Side-chain changes in a nanobody against a Microbacterium ACT domain

A mostly helical site on an ACT domain-containing protein from Microbacterium posed a mixed chemical problem. Leucines and alanines lay beside glutamines, aspartates and an arginine, so a binder had to cover nonpolar surface while accommodating polar neighbors.

Target sequence: MTRVFEVLVRGRMSPQLAQALDGFTVQARPGGLTSILGPVDDQPRLLGLLGAFDDLHIEVISVNPVPAVQDGSPGQGDAGASARG

Starting nanobody: EVQLVESGGGVVQPGGSLRLSCAASGFTVSGAIMYWYRQAAGIERELIASIISDSFTNYVDSVKGRFTISRDNSENTMYLQMNSLRAEDTGLYYCAANDYLSDNIDEMYWGQGTLVTVSS

All structures and binding effects described here were computed, not observed. Numbering is sequential along each chain and follows no antibody scheme. Each variant was made from the template, meaning the best design so far, initially the starting nanobody.

F56L changed a CDR2 phenylalanine that lay against target L21, R45, G48 and L49. The mutation was predicted to compromise affinity severely. Of those partners, leucine reached only L49, suggesting that nonpolar character could not substitute for the ring's broad shape.

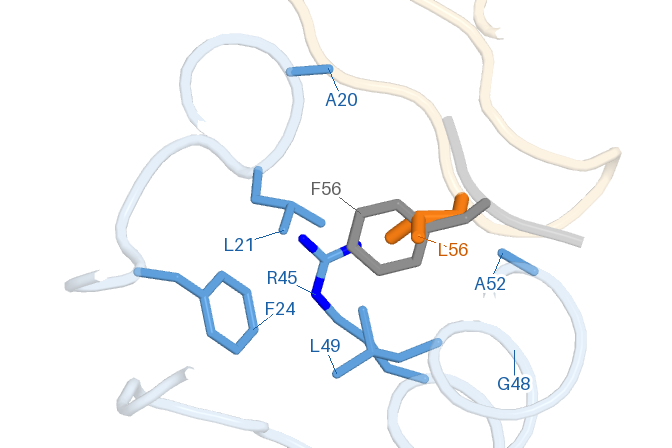
F56L, with the old side chain in gray, the new one in orange and target residues, including L21, R45, G48 and L49, in blue. In every panel, a dashed line is a polar contact in that particular model; a bond that most other predictions lack is treated as absent in the text.

Y100K replaced a CDR3 tyrosine that touched target L17, L56 and I58 and hydrogen-bonded to the target backbone at R12 and S14. With this change, the nanobody was expected to bind far worse. The lysine variant could not be placed reliably, but a charge plausibly suited this nonpolar patch poorly.

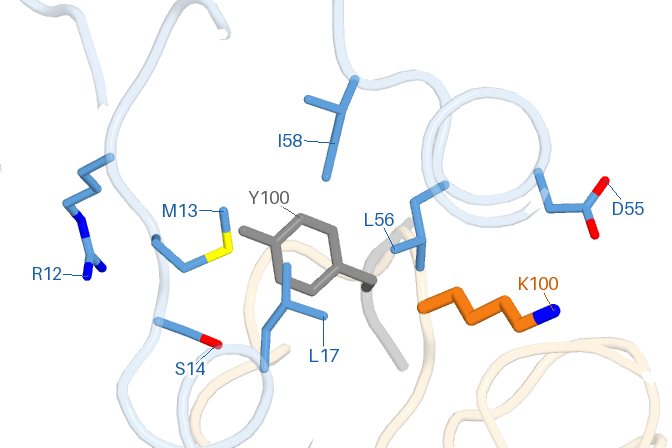
Y100K beside target R12, S14, L17, L56 and I58.

N58D altered a CDR2 asparagine that hydrogen-bonded to target R45 and the backbone of target A20 and D22. The computed affinity trailed that of the template. Aspartate lost those bonds and sat near the negative charge of target D22. Repulsion and the loss of the amide's hydrogen-bond donor probably both contributed.

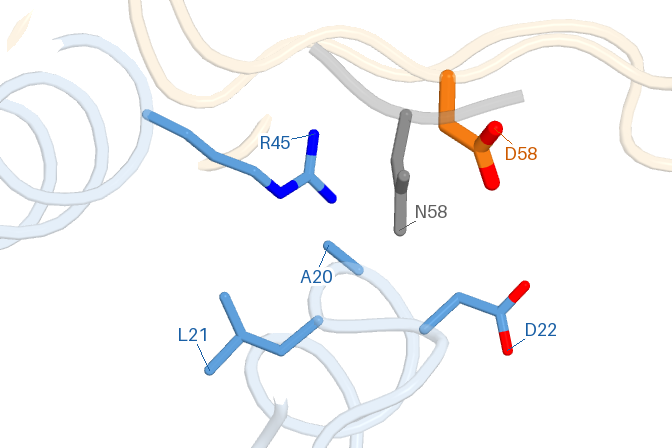
N58D near target A20, D22 and R45.

I105S changed a CDR3 isoleucine that rested on target S14 and bonded to it through the binder backbone. The variant was predicted to bind more tightly than the template and took its place. Serine only grazed target Q16, while binder F56 gained contact with target F24 and binder Y100 lost its bond to target S14. The loop may have settled differently, although the contacts did not clearly explain the gain.

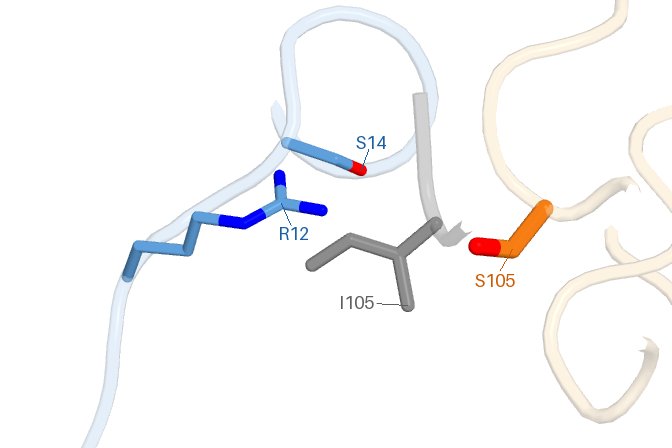
I105S with target R12 and S14.

N98W enlarged a CDR3 residue that touched target Q16. On this prediction, the mutation would make binding weaker. Tryptophan reached target S14, Q16 and L17, but binder Y100 lost contact with target L17, as did binder L101 with target L56. The added bulk seemed to come at its neighbors' expense.

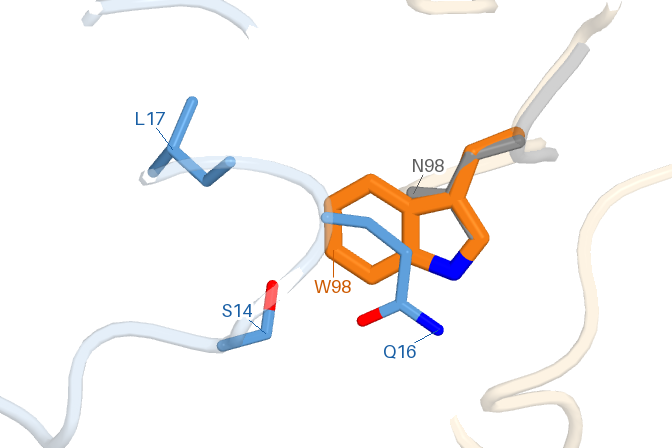
N98W beside target S14, Q16 and L17.

D106P replaced a CDR3 aspartate whose backbone hydrogen-bonded to target Q16. Placed in the template, it shifted modelled binding very unfavorably. The bond survived, so the contacts offered no explanation, though proline may have strained the loop.

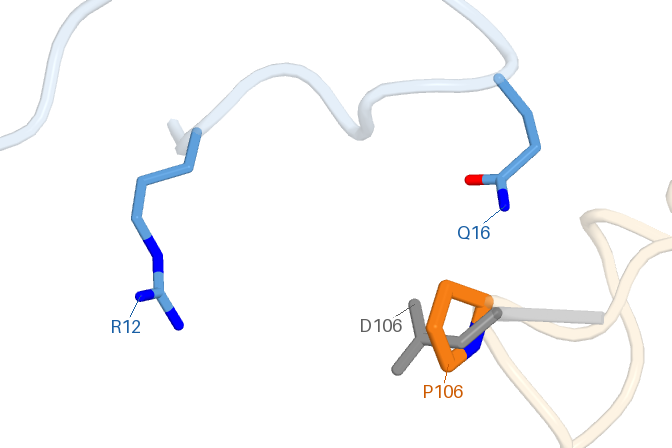
D106P near target R12 and Q16.

S50M lengthened a CDR2 serine that sat against target A20 and bonded to its backbone. The mutation sharply compromised predicted affinity. Methionine touched target L17, A20 and L21, but the serine's bond disappeared, along with those from binder Y35 and Y37 to target Q16 and Q19. A larger side chain probably crowded this close approach.

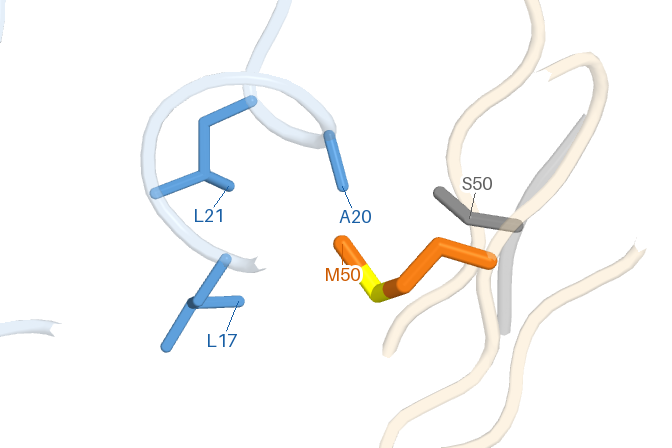
S50M with target L17, A20 and L21.

T57I changed a CDR2 threonine whose backbone bonded to target R45. With isoleucine, the nanobody was expected to bind about equally well, and the template kept threonine. The bond persisted, presumably because it did not depend on the side chain.

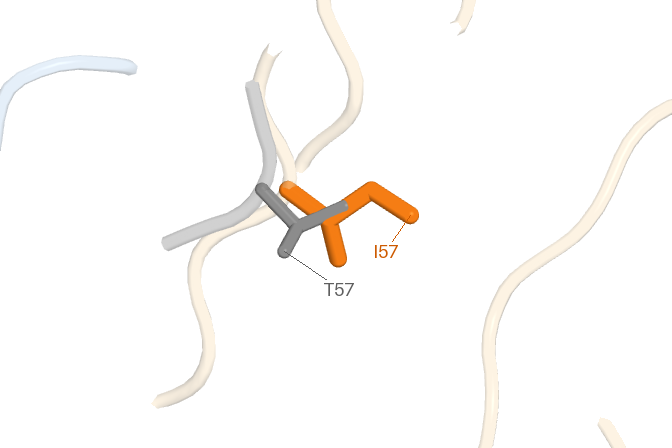
T57I, with no target residue near enough to be drawn.

M108Q replaced a CDR3 methionine lying against target Q16. The computed affinity roughly equaled that of the template, and the mutation was not retained. Glutamine hydrogen-bonded to target Q19 instead, apparently an even trade.

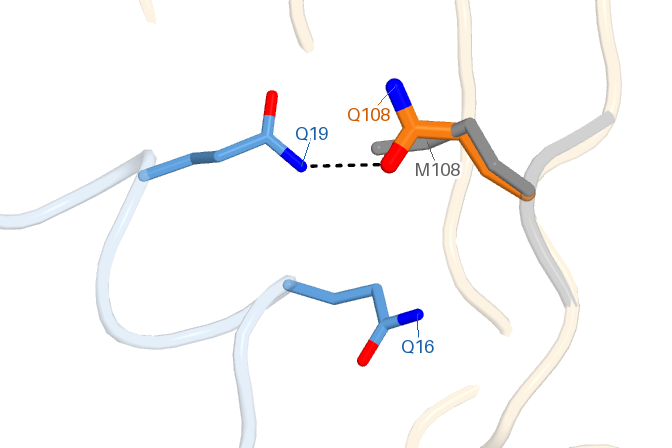
M108Q beside target Q16 and Q19.

N98E put an acid in place of the CDR3 asparagine touching target Q16. The variant was predicted to bind much less tightly than the template. Glutamate bonded to target S14, but binder Y35 and Y37 lost their hydrogen bonds. As with tryptophan, a larger residue here seemed to disturb contacts elsewhere.

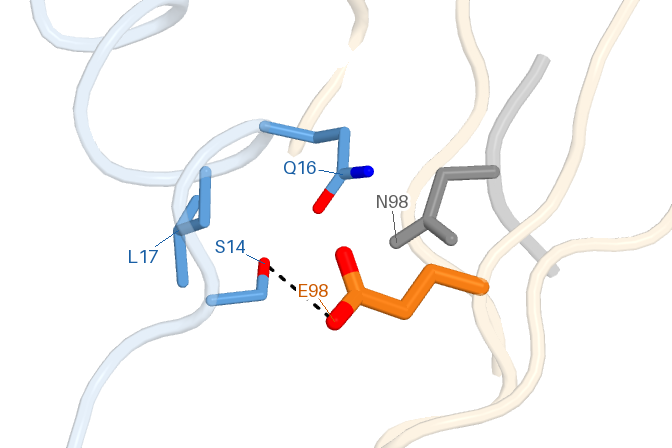
N98E near target S14, Q16 and L17.

F56N removed the CDR2 ring, which by then contacted target L21, F24, R45, G48 and L49. On this prediction, binding would be far weaker. No dependable pose emerged, but a small amide was unlikely to cover the same surface.

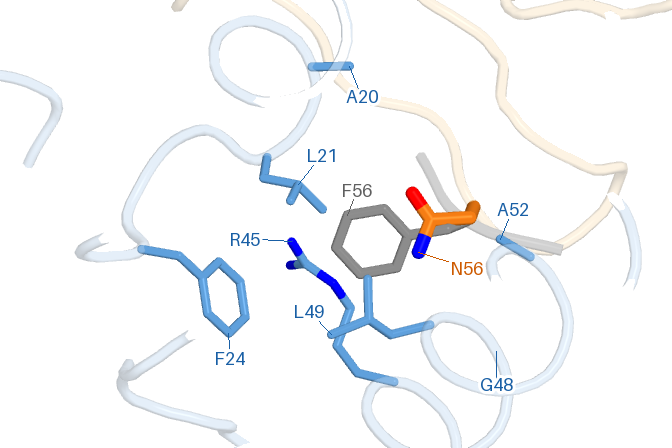
F56N with target L21, F24, R45, G48 and L49.

Y100K was next made in the template carrying I105S, where the tyrosine lay against target L17, L56 and I58 without its earlier hydrogen bonds. It shifted computed binding very unfavorably. Lysine retained only target L56, suggesting that the ring's nonpolar contacts mattered in their own right.

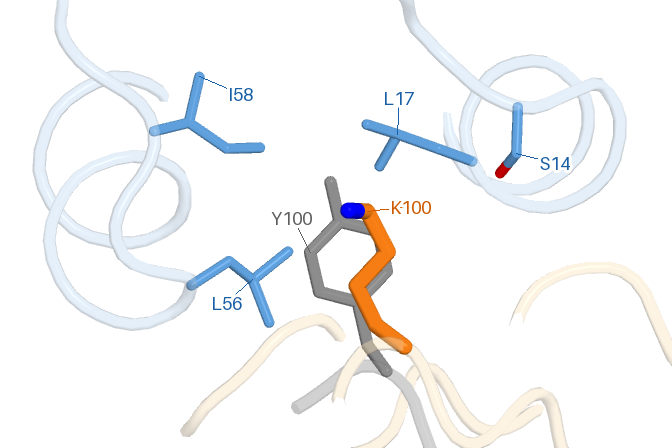
Y100K beside target S14, L17, L56 and I58.

S50L put a branched side chain in place of the CDR2 serine bonded to the backbone of target A20. The mutation greatly compromised predicted affinity. Leucine still touched that alanine but could not bond to it, the pose moved, and binder Y35 and Y37 lost their hydrogen bonds. Together with methionine, this pointed to a space suited to a small polar residue.

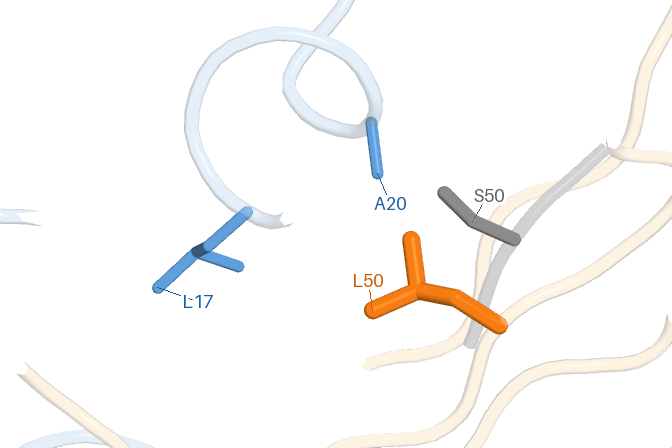
S50L near target L17 and A20.

F56S exchanged the CDR2 ring spanning target L21, F24, R45, G48 and L49 for serine. With this mutation, the nanobody was expected to bind worse. Serine merely brushed target G48, L49 and A52. Lost coverage fitted all three replacements here, but did not explain why serine cost less than leucine or asparagine.

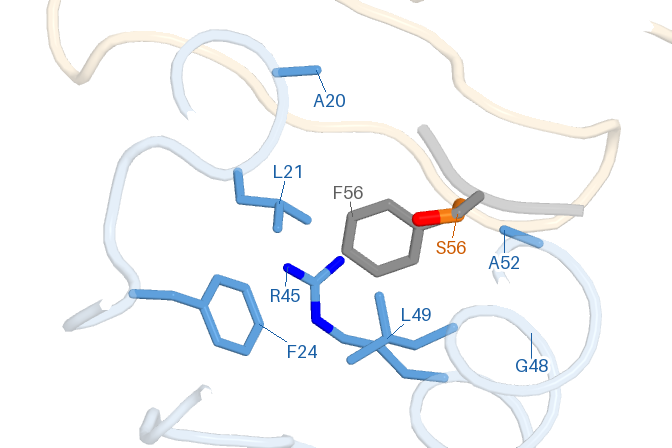
F56S with target L21, F24, G48, L49 and A52.

T57F introduced a ring at the CDR2 position that met target R45 through its backbone. The modelled affinity about equaled that of the template, which stayed unchanged. The backbone bond remained the only contact, suggesting that the side chain pointed away from the target.

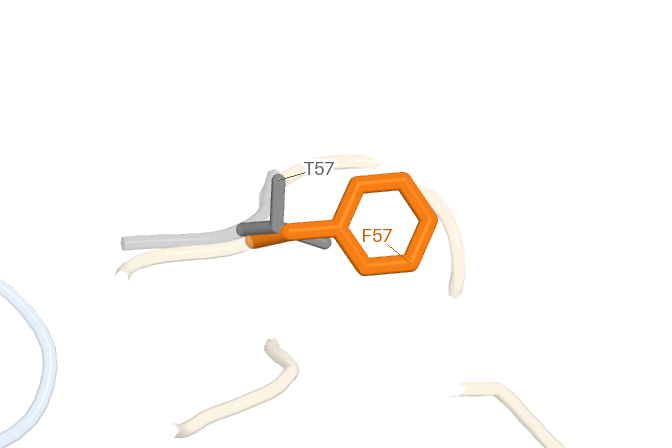
T57F, with no target residue close enough to show.

Y35Q replaced a CDR1 tyrosine that touched target A20 and bonded to the backbone of target Q16. The variant was predicted to bind less tightly than the template. Glutamine only skimmed target Q16, Q19 and A20. Although able to form hydrogen bonds, it probably lacked tyrosine's rigid reach.

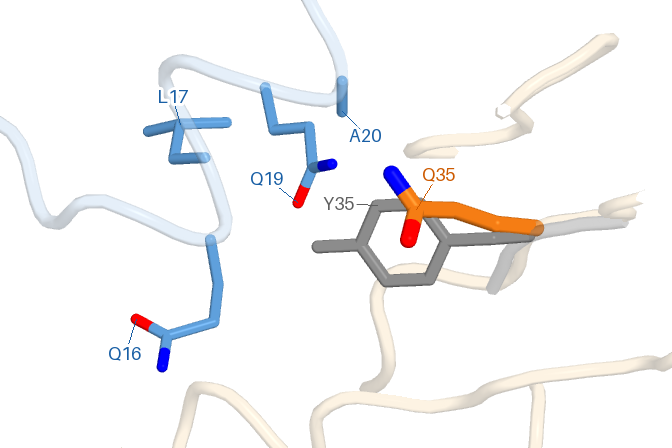
Y35Q beside target Q16, Q19 and A20.

Y100W enlarged the CDR3 ring resting on target L17, L56 and I58. On this prediction, the change would make binding much weaker. Tryptophan kept target L56 and I58 but, like lysine, lost L17. The patch appeared to need a particular shape, beyond aromatic character alone.

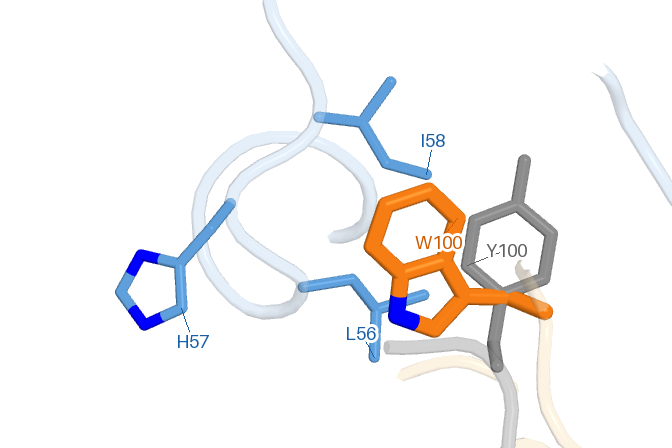
Y100W near target L56, H57 and I58, with the old binder overlaid on the new pose.

S53M lengthened a CDR2 serine that touched and hydrogen-bonded to target D55. Placed in the template, it shifted predicted binding favorably and was kept. Methionine gave up the bond and lay across target D55 and L56, while binder I33 lost contact with target L56 and binder Y100 with target I58. The new nonpolar contact may have outweighed a bond for which water could compete.

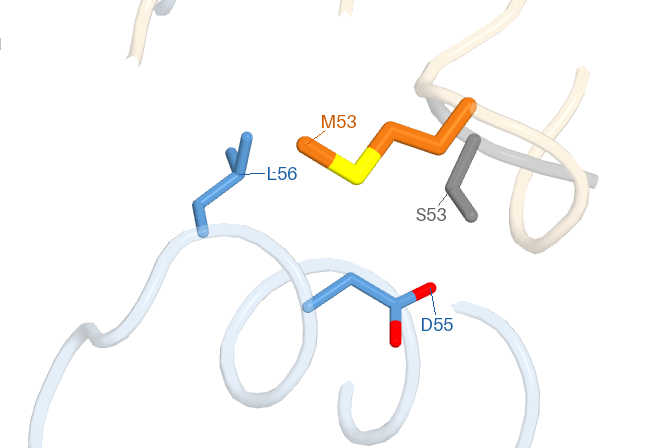
S53M with target D55 and L56.

The best design overall was I105S/S53M, which had a confidently modelled interface and was predicted to bind far better than the starting nanobody.

Final sequence: EVQLVESGGGVVQPGGSLRLSCAASGFTVSGAIMYWYRQAAGIERELIASIIMDSFTNYVDSVKGRFTISRDNSENTMYLQMNSLRAEDTGLYYCAANDYLSDNSDEMYWGQGTLVTVSS

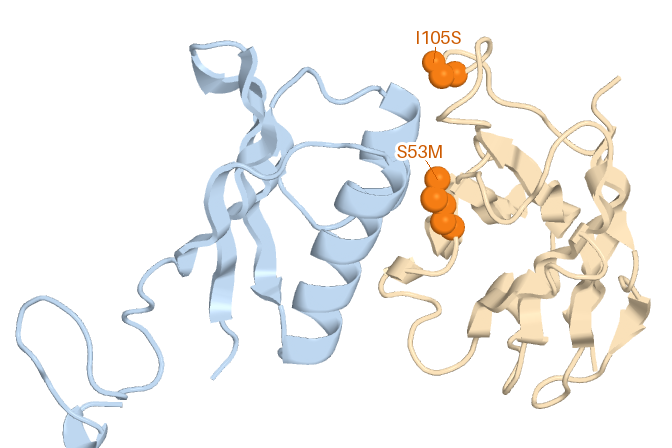
The final complex, with the target in pale blue, the binder in pale orange and the I105S/S53M side chains as orange spheres.

The predictions favored an interface carried by two binder rings, F56 against target L21, F24, R45, G48 and L49, and Y100 against target L17 and L56. Around them, they favored hydrogen bonds to the target backbone from a long Y35, a small S50 and a neutral N58. Methionine was preferred to serine at binder position 53, and serine to isoleucine at 105, while 57 and 108 tolerated the changes tried. On these predictions, a binder should avoid replacing either ring, adding bulk at 50 or 98, placing an acid near target D22, or putting proline at 106.